Mutations in an antibody Fv directed at a Vibrio site-specific integrase

The surface covered by the starting antibody was a largely helical face of a site-specific integrase from Vibrio. It combined a hydrophobic patch with a serine-rich stretch at the start of a helix and a rim of charged side chains. Every structure and outcome described here was computed, and none was measured.

Target sequence: MTLLRQQLIDEMAVRRFSPKTHASYLRWVKELSTTYDLSPDLLTDQQISVYLRTLTTERSLSSSTCAQALNAILFFYRAVLNREF

Starting design: VH: EVQLVESGAEVKKPGASVKVSCKASGYTLTRFFIHWVRQAPGQRLEWMGWIFPGLDFIKYSQKFQDRVTITRDTSASTAYMELSSLRSEDTAIYYCARGIDYDGGSSNGYFDDALQYWGQGTLVTVSS VL: QSALTQPASVSGSPGQSITISCTGTSSDIGGYDYVSWFQQHPGKAPKLMLYDDSKRPSGVSSRFSGSKSGNTASLTISGLQAEDEADYYCSSEGPDDPAVFGGGTKLTVL

The predicted pose of the binder on its target:
Amino acid sequence: MTLLRQQLIDEMAVRRFSPKTHASYLRWVKELSTTYDLSPDLLTDQQISVYLRTLTTERSLSSSTCAQALNAILFFYRAVLNREF
Amino acid sequence: EVQLVESGAEVKKPGASVKVSCKASGYTLTRFFIHWVRQAPGQRLEWMGWIFPGLDFIKYSQKFQDRVTITRDTSASTAYMELSSLRSEDTAIYYCARGIDYDGGSSNGYFDDALQYWGQGTLVTVSS
Amino acid sequence: QSALTQPASVSGSPGQSITISCTGTSSDIGGYDYVSWFQQHPGKAPKLMLYDDSKRPSGVSSRFSGSKSGNTASLTISGLQAEDEADYYCSSEGPDDPAVFGGGTKLTVL
Repeated sequence: MTLLRQQLIDEMAVRRFSPKTHASYLRWVKELSTTYDLSPDLLTDQQISVYLRTLTTERSLSSSTCAQALNAILFFYRAVLNREF
Repeated sequence: EVQLVESGAEVKKPGASVKVSCKASGYTLTRFFIHWVRQAPGQRLEWMGWIFPGLDFIKYSQKFQDRVTITRDTSASTAYMELSSLRSEDTAIYYCARGIDYDGGSSNGYFDDALQYWGQGTLVTVSS
Repeated sequence: QSALTQPASVSGSPGQSITISCTGTSSDIGGYDYVSWFQQHPGKAPKLMLYDDSKRPSGVSSRFSGSKSGNTASLTISGLQAEDEADYYCSSEGPDDPAVFGGGTKLTVL
């Protein structure tokens, strides 16, 4: 977790993401990991899909917020883990 | 080159439904959001919803959520938007759009209003 | 209700510079939300001219520049040309919708 968190920070810094984007992406990836009590590199596509659906069905989050969550997750898996869905 | 090609113009009666297709080429459909945006004559652009085809994750505008359905067929590299219970005020051009390739080839894209690739638009006319 | 306010029209002569404003609430445009700008010629799809307040996609002329101050974003077109005559829309993330568009500004080149 700490190594992956630092890698996420480094990848965002290279791309010069805003402080708001940094905070948002760290929060979403941490929340995803905490939801399953697993390092995020161990999560399956299905687990990620289920997590995203709970943002709608259980938490009723806005379209804008759900997009932020998915962008954070996509960025982490692509940039840090070199993984596509 | 990235292209989004939409289905042809439609003429519909009030109460009918319309389904617009958006065929993507030049990139992998499952890797990017597809947004649907409409523009009535003389009006501003209006966001309707997005899909992330790779996870089949979809969100709708509150204005349209009871009448719009967004789907995809990944084997056909195509997204669809269906609007039901059509009214005359639904007369508009319907666009699909995809976000920019950010920072030199990263297609992770920042989900925001940086919609770089647009379909040519599908005119839907609703008349009695 | 998020709203982005643009002037209905602006005009300029070839070779001049013009500026189009886009004003929102602090939650829409303040220091944290990025603004995009679109050009739309009649009968055509919108074209992204600027994103992240001031960045140009590949193929967009350096005559187009953007800035943001407080709750107001600005699109500046220098060296105005006849082909710049079009409608221009700003957009930003809203609290509910990921893309909220301004009402548009018609640019006339005289």

Numbering is sequential along each chain and follows no antibody scheme. Binder residues are marked heavy or light, and unmarked residues belong to the target. At the start, heavy Phe33 in CDR-H1 and heavy Trp50, Phe52 and Phe57 in CDR-H2 covered the patch formed by target Leu52, Cys66, Ala67, Leu70 and Leu74. CDR-L3 hydrogen-bonded to target Ser62, Ser63 and Ser64. Each trial began from the best design so far.

The first trial made heavy Ser107→Glu in CDR-H3, where the serine had no consistent contact with the target. Introducing it was predicted to lower binding, and the starting design was kept. The glutamate lay against Phe17 and Thr21 and hydrogen-bonded to Ser18 and Thr21. The antibody also shifted, taking heavy Trp47 off Ser63 and heavy Trp50 off Cys66 and Ala67, which may have cost more than the new bonds returned.

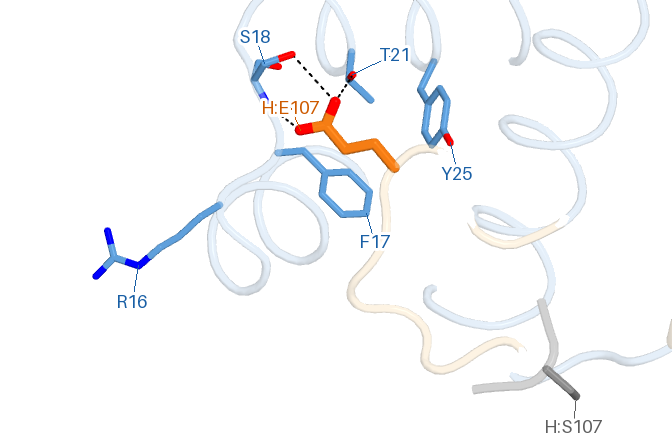
Heavy Ser107→Glu near target Phe17, Ser18 and Thr21, with the old side chain in gray, the new one in orange and target residues in blue. Each close-up shows one of several predicted models, with close polar atoms joined by dashes; some don't hold up in repeat predictions, and the text doesn't count them.

The second trial combined heavy Arg31→Leu in CDR-H1 with heavy Leu55→Arg in CDR-H2. The original arginine formed a salt bridge with Glu84 and a backbone hydrogen bond to the like-charged Arg78, while the original leucine rested on Phe85. Carrying both mutations, the modelled complex appeared far less stable than the best design so far. No reliable binding arrangement emerged. Losing the salt bridge or placing a charge against hydrophobic surface could each have been responsible.

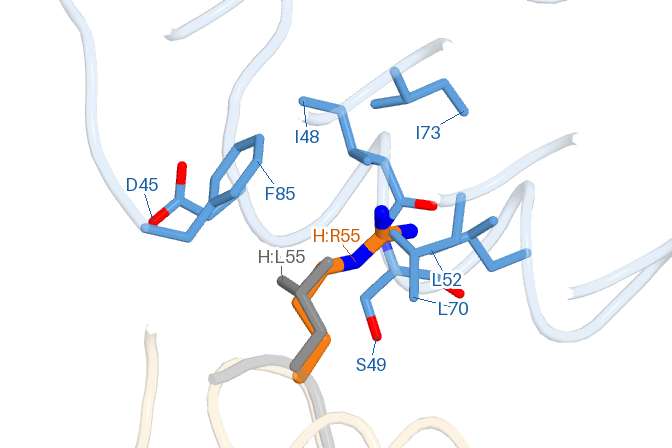
Heavy Leu55→Arg with target Asp45, Ile48, Leu52 and Phe85.

The third trial made heavy Tyr102→Phe in CDR-H3, where the tyrosine only grazed Phe17. Predicted affinity increased relative to the best design so far, and the mutation was carried forward. The phenylalanine packed against Phe75. Removing the hydroxyl probably let the ring settle against nonpolar surface without having to strip water from a polar group.

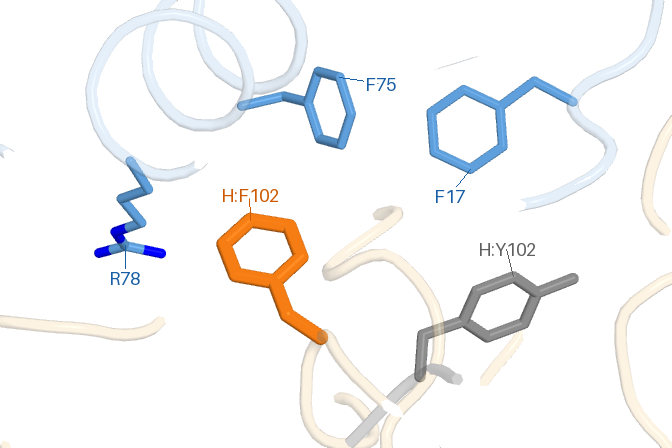
Heavy Tyr102→Phe with target Phe17, Phe75 and Arg78.

The fourth trial paired heavy Gly104→Pro with heavy Ser107→Glu, at CDR-H3 positions that made no lasting target contact. If tested, this variant would be expected to come out far behind the best design so far. The proline brushed Arg15, the glutamate bonded to Ser18 only from backbone to backbone, and heavy Lys59 lost a hydrogen bond to Thr56. Proline may have restricted the loop, but this trial did not separate the two mutations.

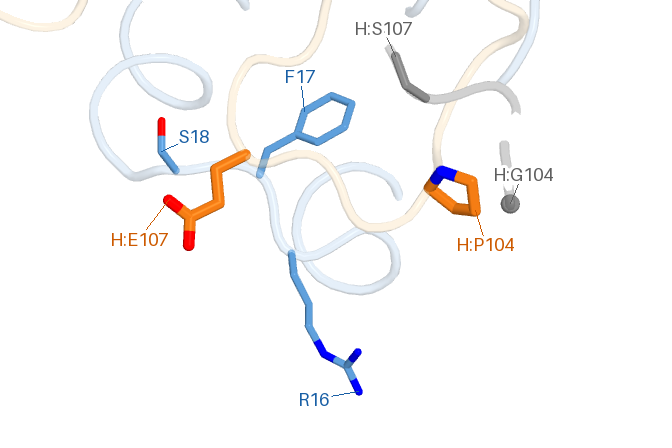
Heavy Gly104→Pro and heavy Ser107→Glu with target Arg16, Phe17 and Ser18.

The fifth trial made heavy Phe57→Trp in CDR-H2 and light Glu93→Leu in CDR-L3. The phenylalanine lay against Leu52, Arg53 and Cys66, and the glutamate hydrogen-bonded to Ser64 and Gln68. Introducing the pair was predicted to lower binding sharply. The antibody could not be placed with confidence. Tryptophan may have been too bulky for the site, and a leucine side chain cannot form hydrogen bonds, so either could have contributed.

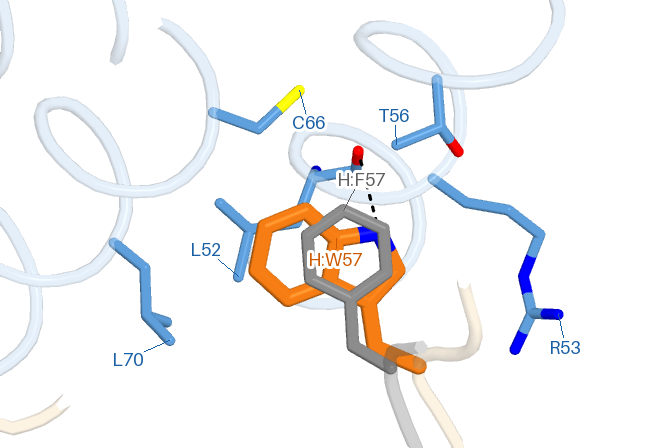
Heavy Phe57→Trp with target Leu52, Arg53, Thr56 and Cys66.

The sixth trial applied heavy Ser107→Glu alone to the design containing heavy Phe102, in which the serine still had no regular partner. With this mutation, the computed complex appeared much less stable than the best design so far. The glutamate only skimmed Phe17, Ser18, Thr21 and Tyr25. CDR-H2 gained contacts, but heavy Phe33 left Asn71, heavy Trp47 left Ser63 and heavy Lys59 lost its bond to Thr56. The charge apparently reached the surface without finding bonds to offset these losses.

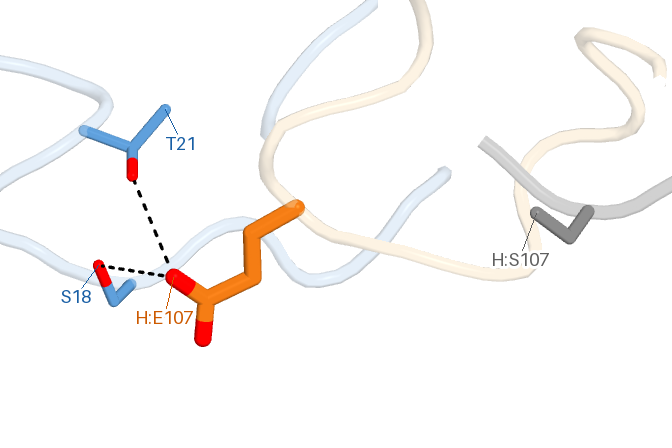
Heavy Ser107→Glu with target Ser18 and Thr21.

The seventh trial changed adjacent CDR-H3 residues, heavy Ser106→Val and heavy Ser107→Glu. Neither serine had steadily touched the target. Predicted affinity fell far below that of the best design so far. The valine grazed Phe17, while the glutamate packed against Phe17 and hydrogen-bonded to Ser18 and Thr21. The antibody shifted, and packing was lost between heavy Arg31 and Glu84, heavy Phe33 and Asn71, and heavy Trp47 and Ser63. Good local bonds again seemed to come at the expense of the wider fit.

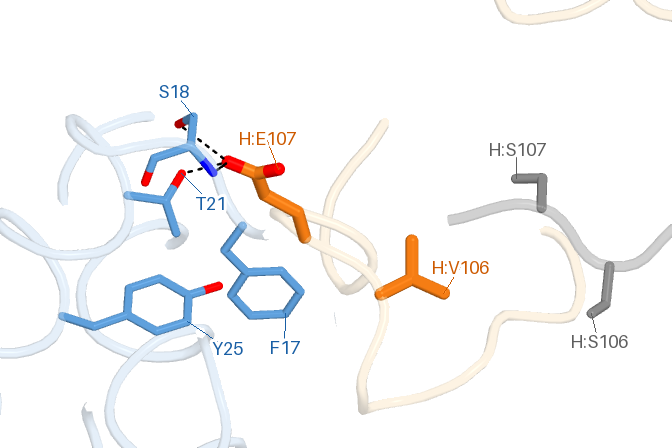
Heavy Ser106→Val and heavy Ser107→Glu with target Phe17, Ser18, Thr21 and Tyr25.

The eighth trial made heavy Phe33→Ala, replacing the ring that covered Ala67, Leu70 and Asn71. In a test, the variant would be expected to finish far behind the best design so far. The prediction gave no dependable complex. A methyl group was probably too small to fill the space over this target helix.

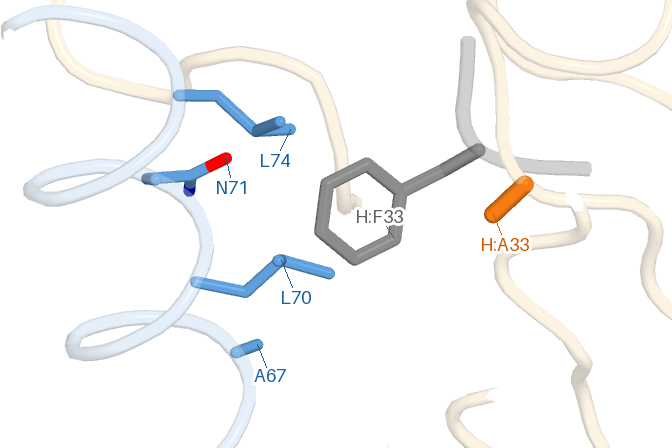
Heavy Phe33→Ala with target Ala67, Leu70, Asn71 and Leu74.

The ninth trial made light Pro95→Val in CDR-L3, where the proline backbone hydrogen-bonded to Ser62. Introducing valine was predicted to weaken binding greatly. The position of the antibody became uncertain. Valine can make the same backbone bond, so the proline may have mattered by holding the loop in shape against the target's serines.

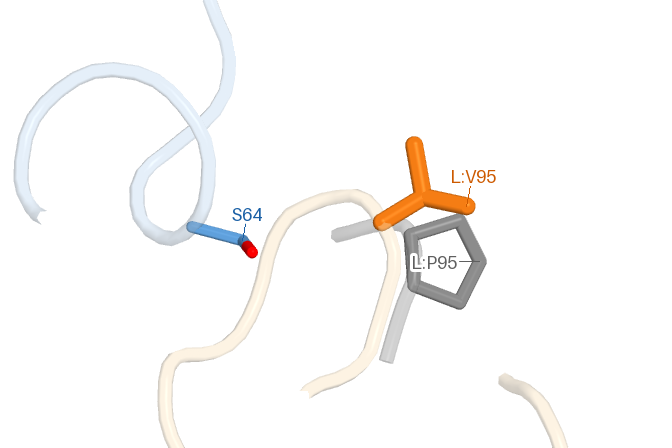
Light Pro95→Val with target Ser64.

The tenth trial made heavy Asn108→Val in CDR-H3, where the asparagine at this stage made only glancing contact with Phe17. Carrying the valine, the modelled complex appeared far less stable than the best design so far. No trustworthy arrangement was found, and the slight original contact did not explain so large a loss.

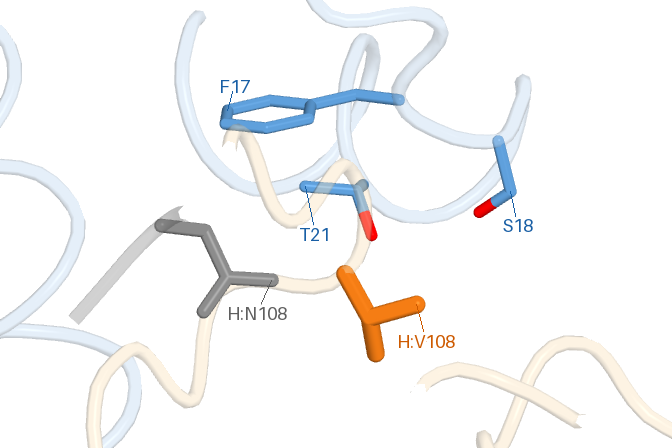
Heavy Asn108→Val with target Phe17, Ser18 and Thr21.

The eleventh trial made heavy Phe33→Leu, exchanging the ring over Ala67, Leu70 and Asn71 for an aliphatic side chain. Computed affinity decreased relative to the best design so far. The leucine held only Leu70. Heavy Leu55 gained contacts with Asp45 and Ser49, but heavy Trp47, Asp56 and Lys59 lost interactions with target Ser63, Arg53 and Thr56, respectively. Leucine appeared to replace only part of the ring's packing.

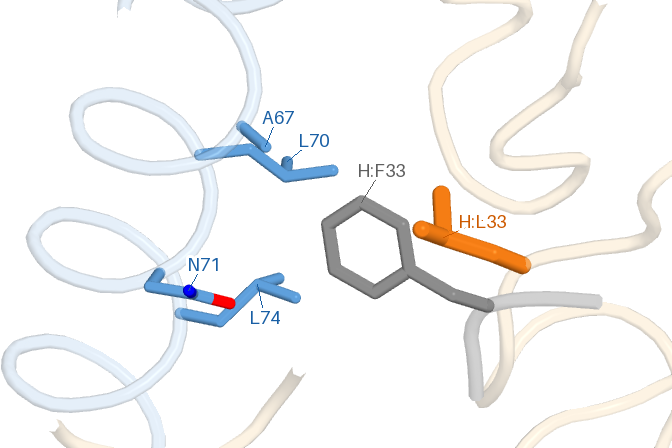
Heavy Phe33→Leu with target Ala67, Leu70, Asn71 and Leu74.

The twelfth trial combined heavy Phe33→Val with heavy Ser107→Glu. The phenylalanine covered Ala67, Leu70 and Asn71, and the serine had no settled contact. If tested, the pair would be expected to come out ahead of the best design so far, and both mutations were carried forward. The valine scarcely reached Leu70, while the glutamate lay against Phe17 and hydrogen-bonded to Ser18 and Thr21. As the antibody shifted, heavy Trp50 left Ala67 and bonded to Ser63, and heavy Leu55 met Asp45 and Ile48. Heavy Trp47 lost its packing on Ser63, and heavy Asp56 its backbone bond to Arg53.

This variant differed from that of the sixth trial only at heavy position 33, so valine was favored over phenylalanine when the glutamate was present. The smaller side chain may have let the antibody settle into the orientation that the glutamate required. The valine was not examined without the glutamate.

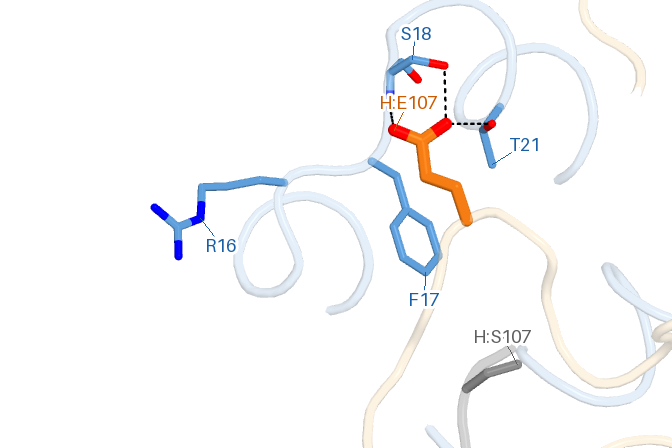
Heavy Ser107→Glu with target Arg16, Phe17, Ser18 and Thr21.

The thirteenth trial made heavy Asp56→Arg in CDR-H2, where the aspartate lightly touched Ser49. Introducing this charge reversal was predicted to lower binding. The new arginine sat close to target Arg53, and heavy Trp50 lost its bond to Ser63, although heavy Tyr110 gained packing against Asn71. Repulsion between the positive charges was the likely cause.

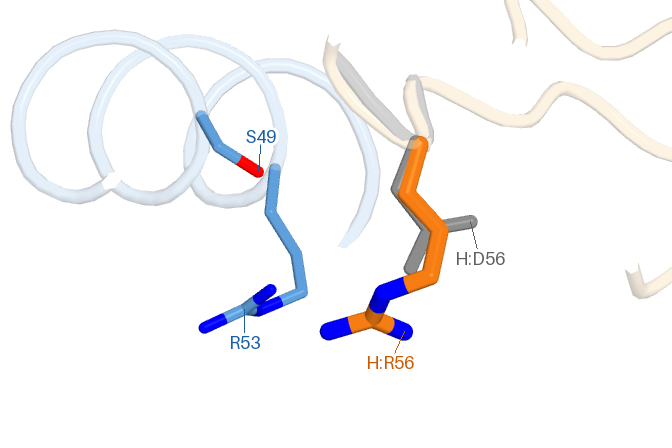
Heavy Asp56→Arg with target Ser49 and Arg53.

The fourteenth trial made heavy Phe57→Ser, at a ring that now rested on Leu52, Thr56, Cys66 and Leu70. With serine there, the predicted complex appeared much less stable than the best design so far. Its geometry could not be assigned reliably. A small polar side chain presumably left this largely hydrophobic site unfilled.

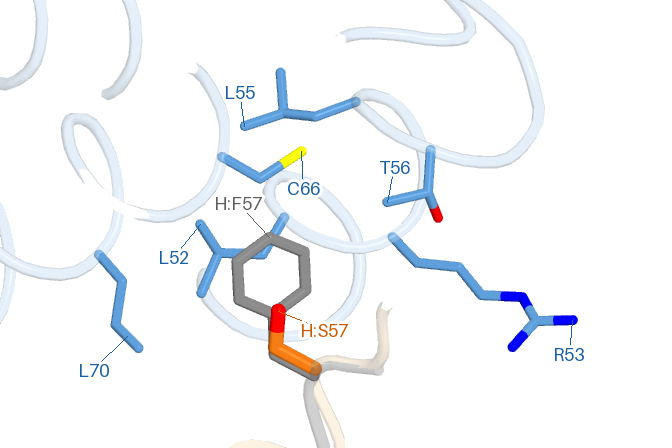
Heavy Phe57→Ser with target Leu52, Thr56, Cys66 and Leu70.

The fifteenth trial made heavy Ser106→Val, where the serine now just reached Phe17. Predicted affinity rose relative to the best design so far, and the mutation was retained. The valine likewise only grazed Phe17, so its contacts did not explain the gain, though a branched side chain may have steadied the loop. This variant differed from that of the seventh trial only in having heavy Val33, which again pointed to an interplay between that position and CDR-H3.

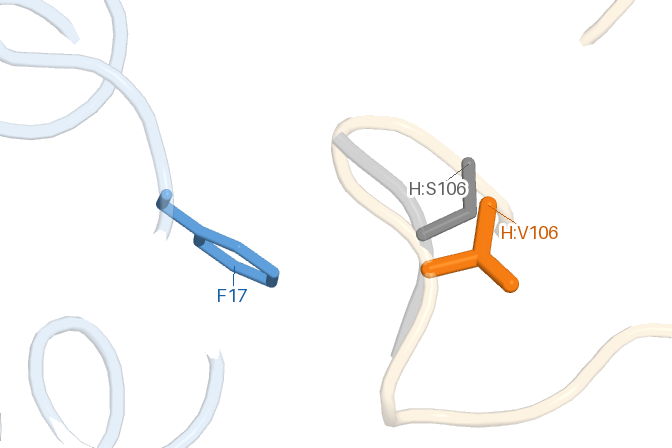
Heavy Ser106→Val with target Phe17.

The sixteenth trial paired heavy Phe57→His with heavy Gly104→Lys. The phenylalanine contacted Leu52, Thr56, Cys66 and Leu70, and the glycine backbone now hydrogen-bonded to Arg15. If tested, the variant would be expected to trail the best design so far by a wide margin. No convincing complex was obtained. Histidine may have been too polar for the patch, and lysine would have brought positive charge near Arg15, but their effects were not separated.

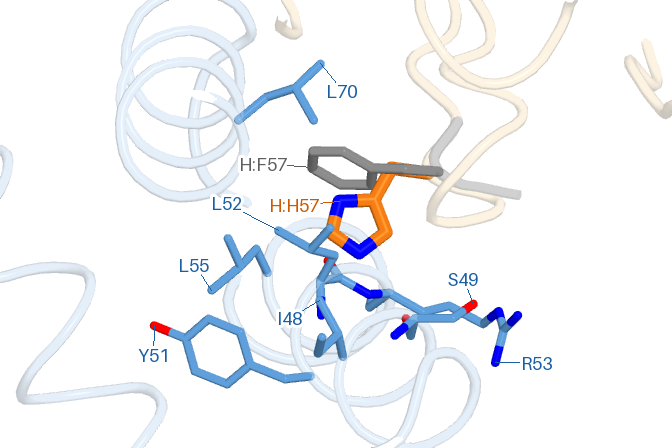
Heavy Phe57→His with target Leu52, Arg53 and Leu70.

The seventeenth trial made heavy Glu107→Tyr. The glutamate packed against Phe17 and Thr21 and hydrogen-bonded to Thr21 and to both the backbone and side chain of Ser18. Introducing tyrosine was predicted to lower binding steeply. It lay against Arg15 and Phe17 and hydrogen-bonded to Arg15. Heavy Asp56 lost a salt bridge with Arg53, and the backbone bonds from heavy Gly104 to Arg15 and heavy Asn108 to Tyr25 disappeared. A phenol apparently could not replace a carboxylate among the hydrogen-bond donors at this site.

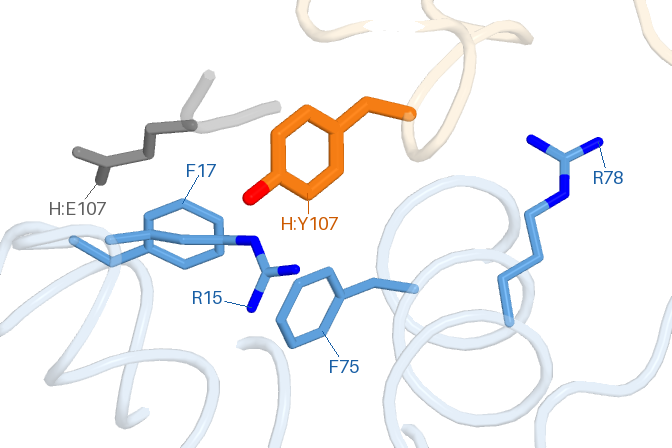
Heavy Glu107→Tyr with target Arg15, Phe17, Phe75 and Arg78.

The eighteenth trial combined heavy Asp56→Thr with heavy Asn108→Tyr. The aspartate formed the salt bridge with Arg53, and the asparagine packed against and hydrogen-bonded to Tyr25. Carrying both mutations, the modelled complex appeared far less stable than the best design so far. The threonine only brushed Arg53, and the tyrosine Asn71. Despite some new contacts elsewhere, heavy Leu55 left Ile48 and Leu52, and heavy Trp50 lost its bond to Ser63. Removing either polar side chain could have loosened the interface.

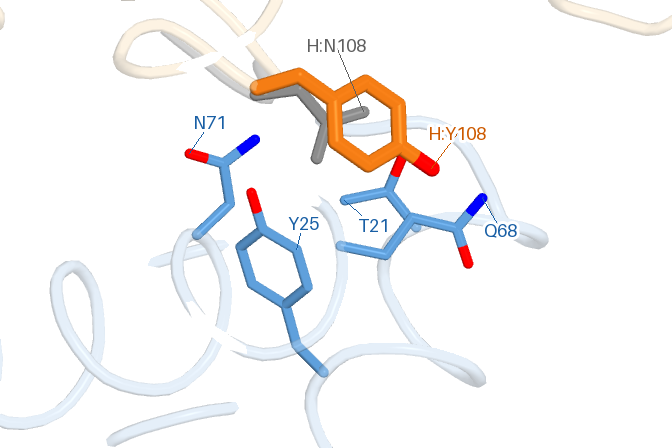
Heavy Asn108→Tyr with target Thr21, Tyr25, Gln68 and Asn71.

The best design overall came from the fifteenth trial and was predicted to bind far better than the starting antibody. Its mutations were heavy Phe33→Val, heavy Tyr102→Phe, heavy Ser106→Val and heavy Ser107→Glu.

Final design: VH: EVQLVESGAEVKKPGASVKVSCKASGYTLTRFVIHWVRQAPGQRLEWMGWIFPGLDFIKYSQKFQDRVTITRDTSASTAYMELSSLRSEDTAIYYCARGIDFDGGVENGYFDDALQYWGQGTLVTVSS VL: QSALTQPASVSGSPGQSITISCTGTSSDIGGYDYVSWFQQHPGKAPKLMLYDDSKRPSGVSSRFSGSKSGNTASLTISGLQAEDEADYYCSSEGPDDPAVFGGGTKLTVL

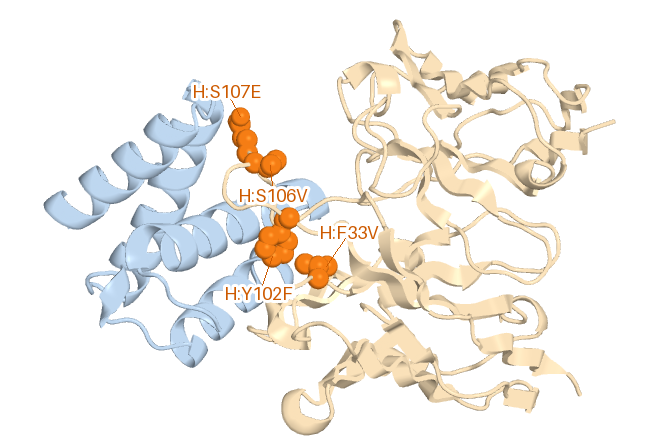
The whole final complex, with the target in pale blue, the binder in pale orange and side chains that differ from the start as orange spheres.

The predictions favored a binder that covered the target's hydrophobic patch with nonpolar CDR-H2 side chains. Heavy Phe57 lay on target Leu52, Thr56, Cys66 and Leu70, heavy Phe52 on Leu70 and Leu74, heavy Trp50 on Cys66, and heavy Leu55 on Ile48, Leu52 and Phe85. From CDR-H3, heavy Tyr110 and Phe111 extended this aromatic cover, and phenylalanine was preferred to tyrosine at heavy position 102, which finally rested on Arg78. Around the patch, the favored design offered matched polar partners: heavy Glu107 for Ser18 and Thr21, heavy Asn108 for Tyr25, heavy Asp56 for Arg53, heavy Arg31 for Glu84 and light Glu93 for Ser64. Heavy Glu107 and Val106 were favored only in designs that also had the compact heavy Val33.

The predictions disfavored heavy Glu107 alongside heavy Phe33, and alanine or leucine at heavy position 33 while heavy Ser107 remained. They also disfavored positive charge facing target Arg53, tyrosine at heavy position 107, and valine in place of heavy Asn108 or light Pro95. Every variant that replaced heavy Phe57 was predicted to bind far worse, although only serine was examined alone, so the predictions favored keeping that ring on the hydrophobic patch.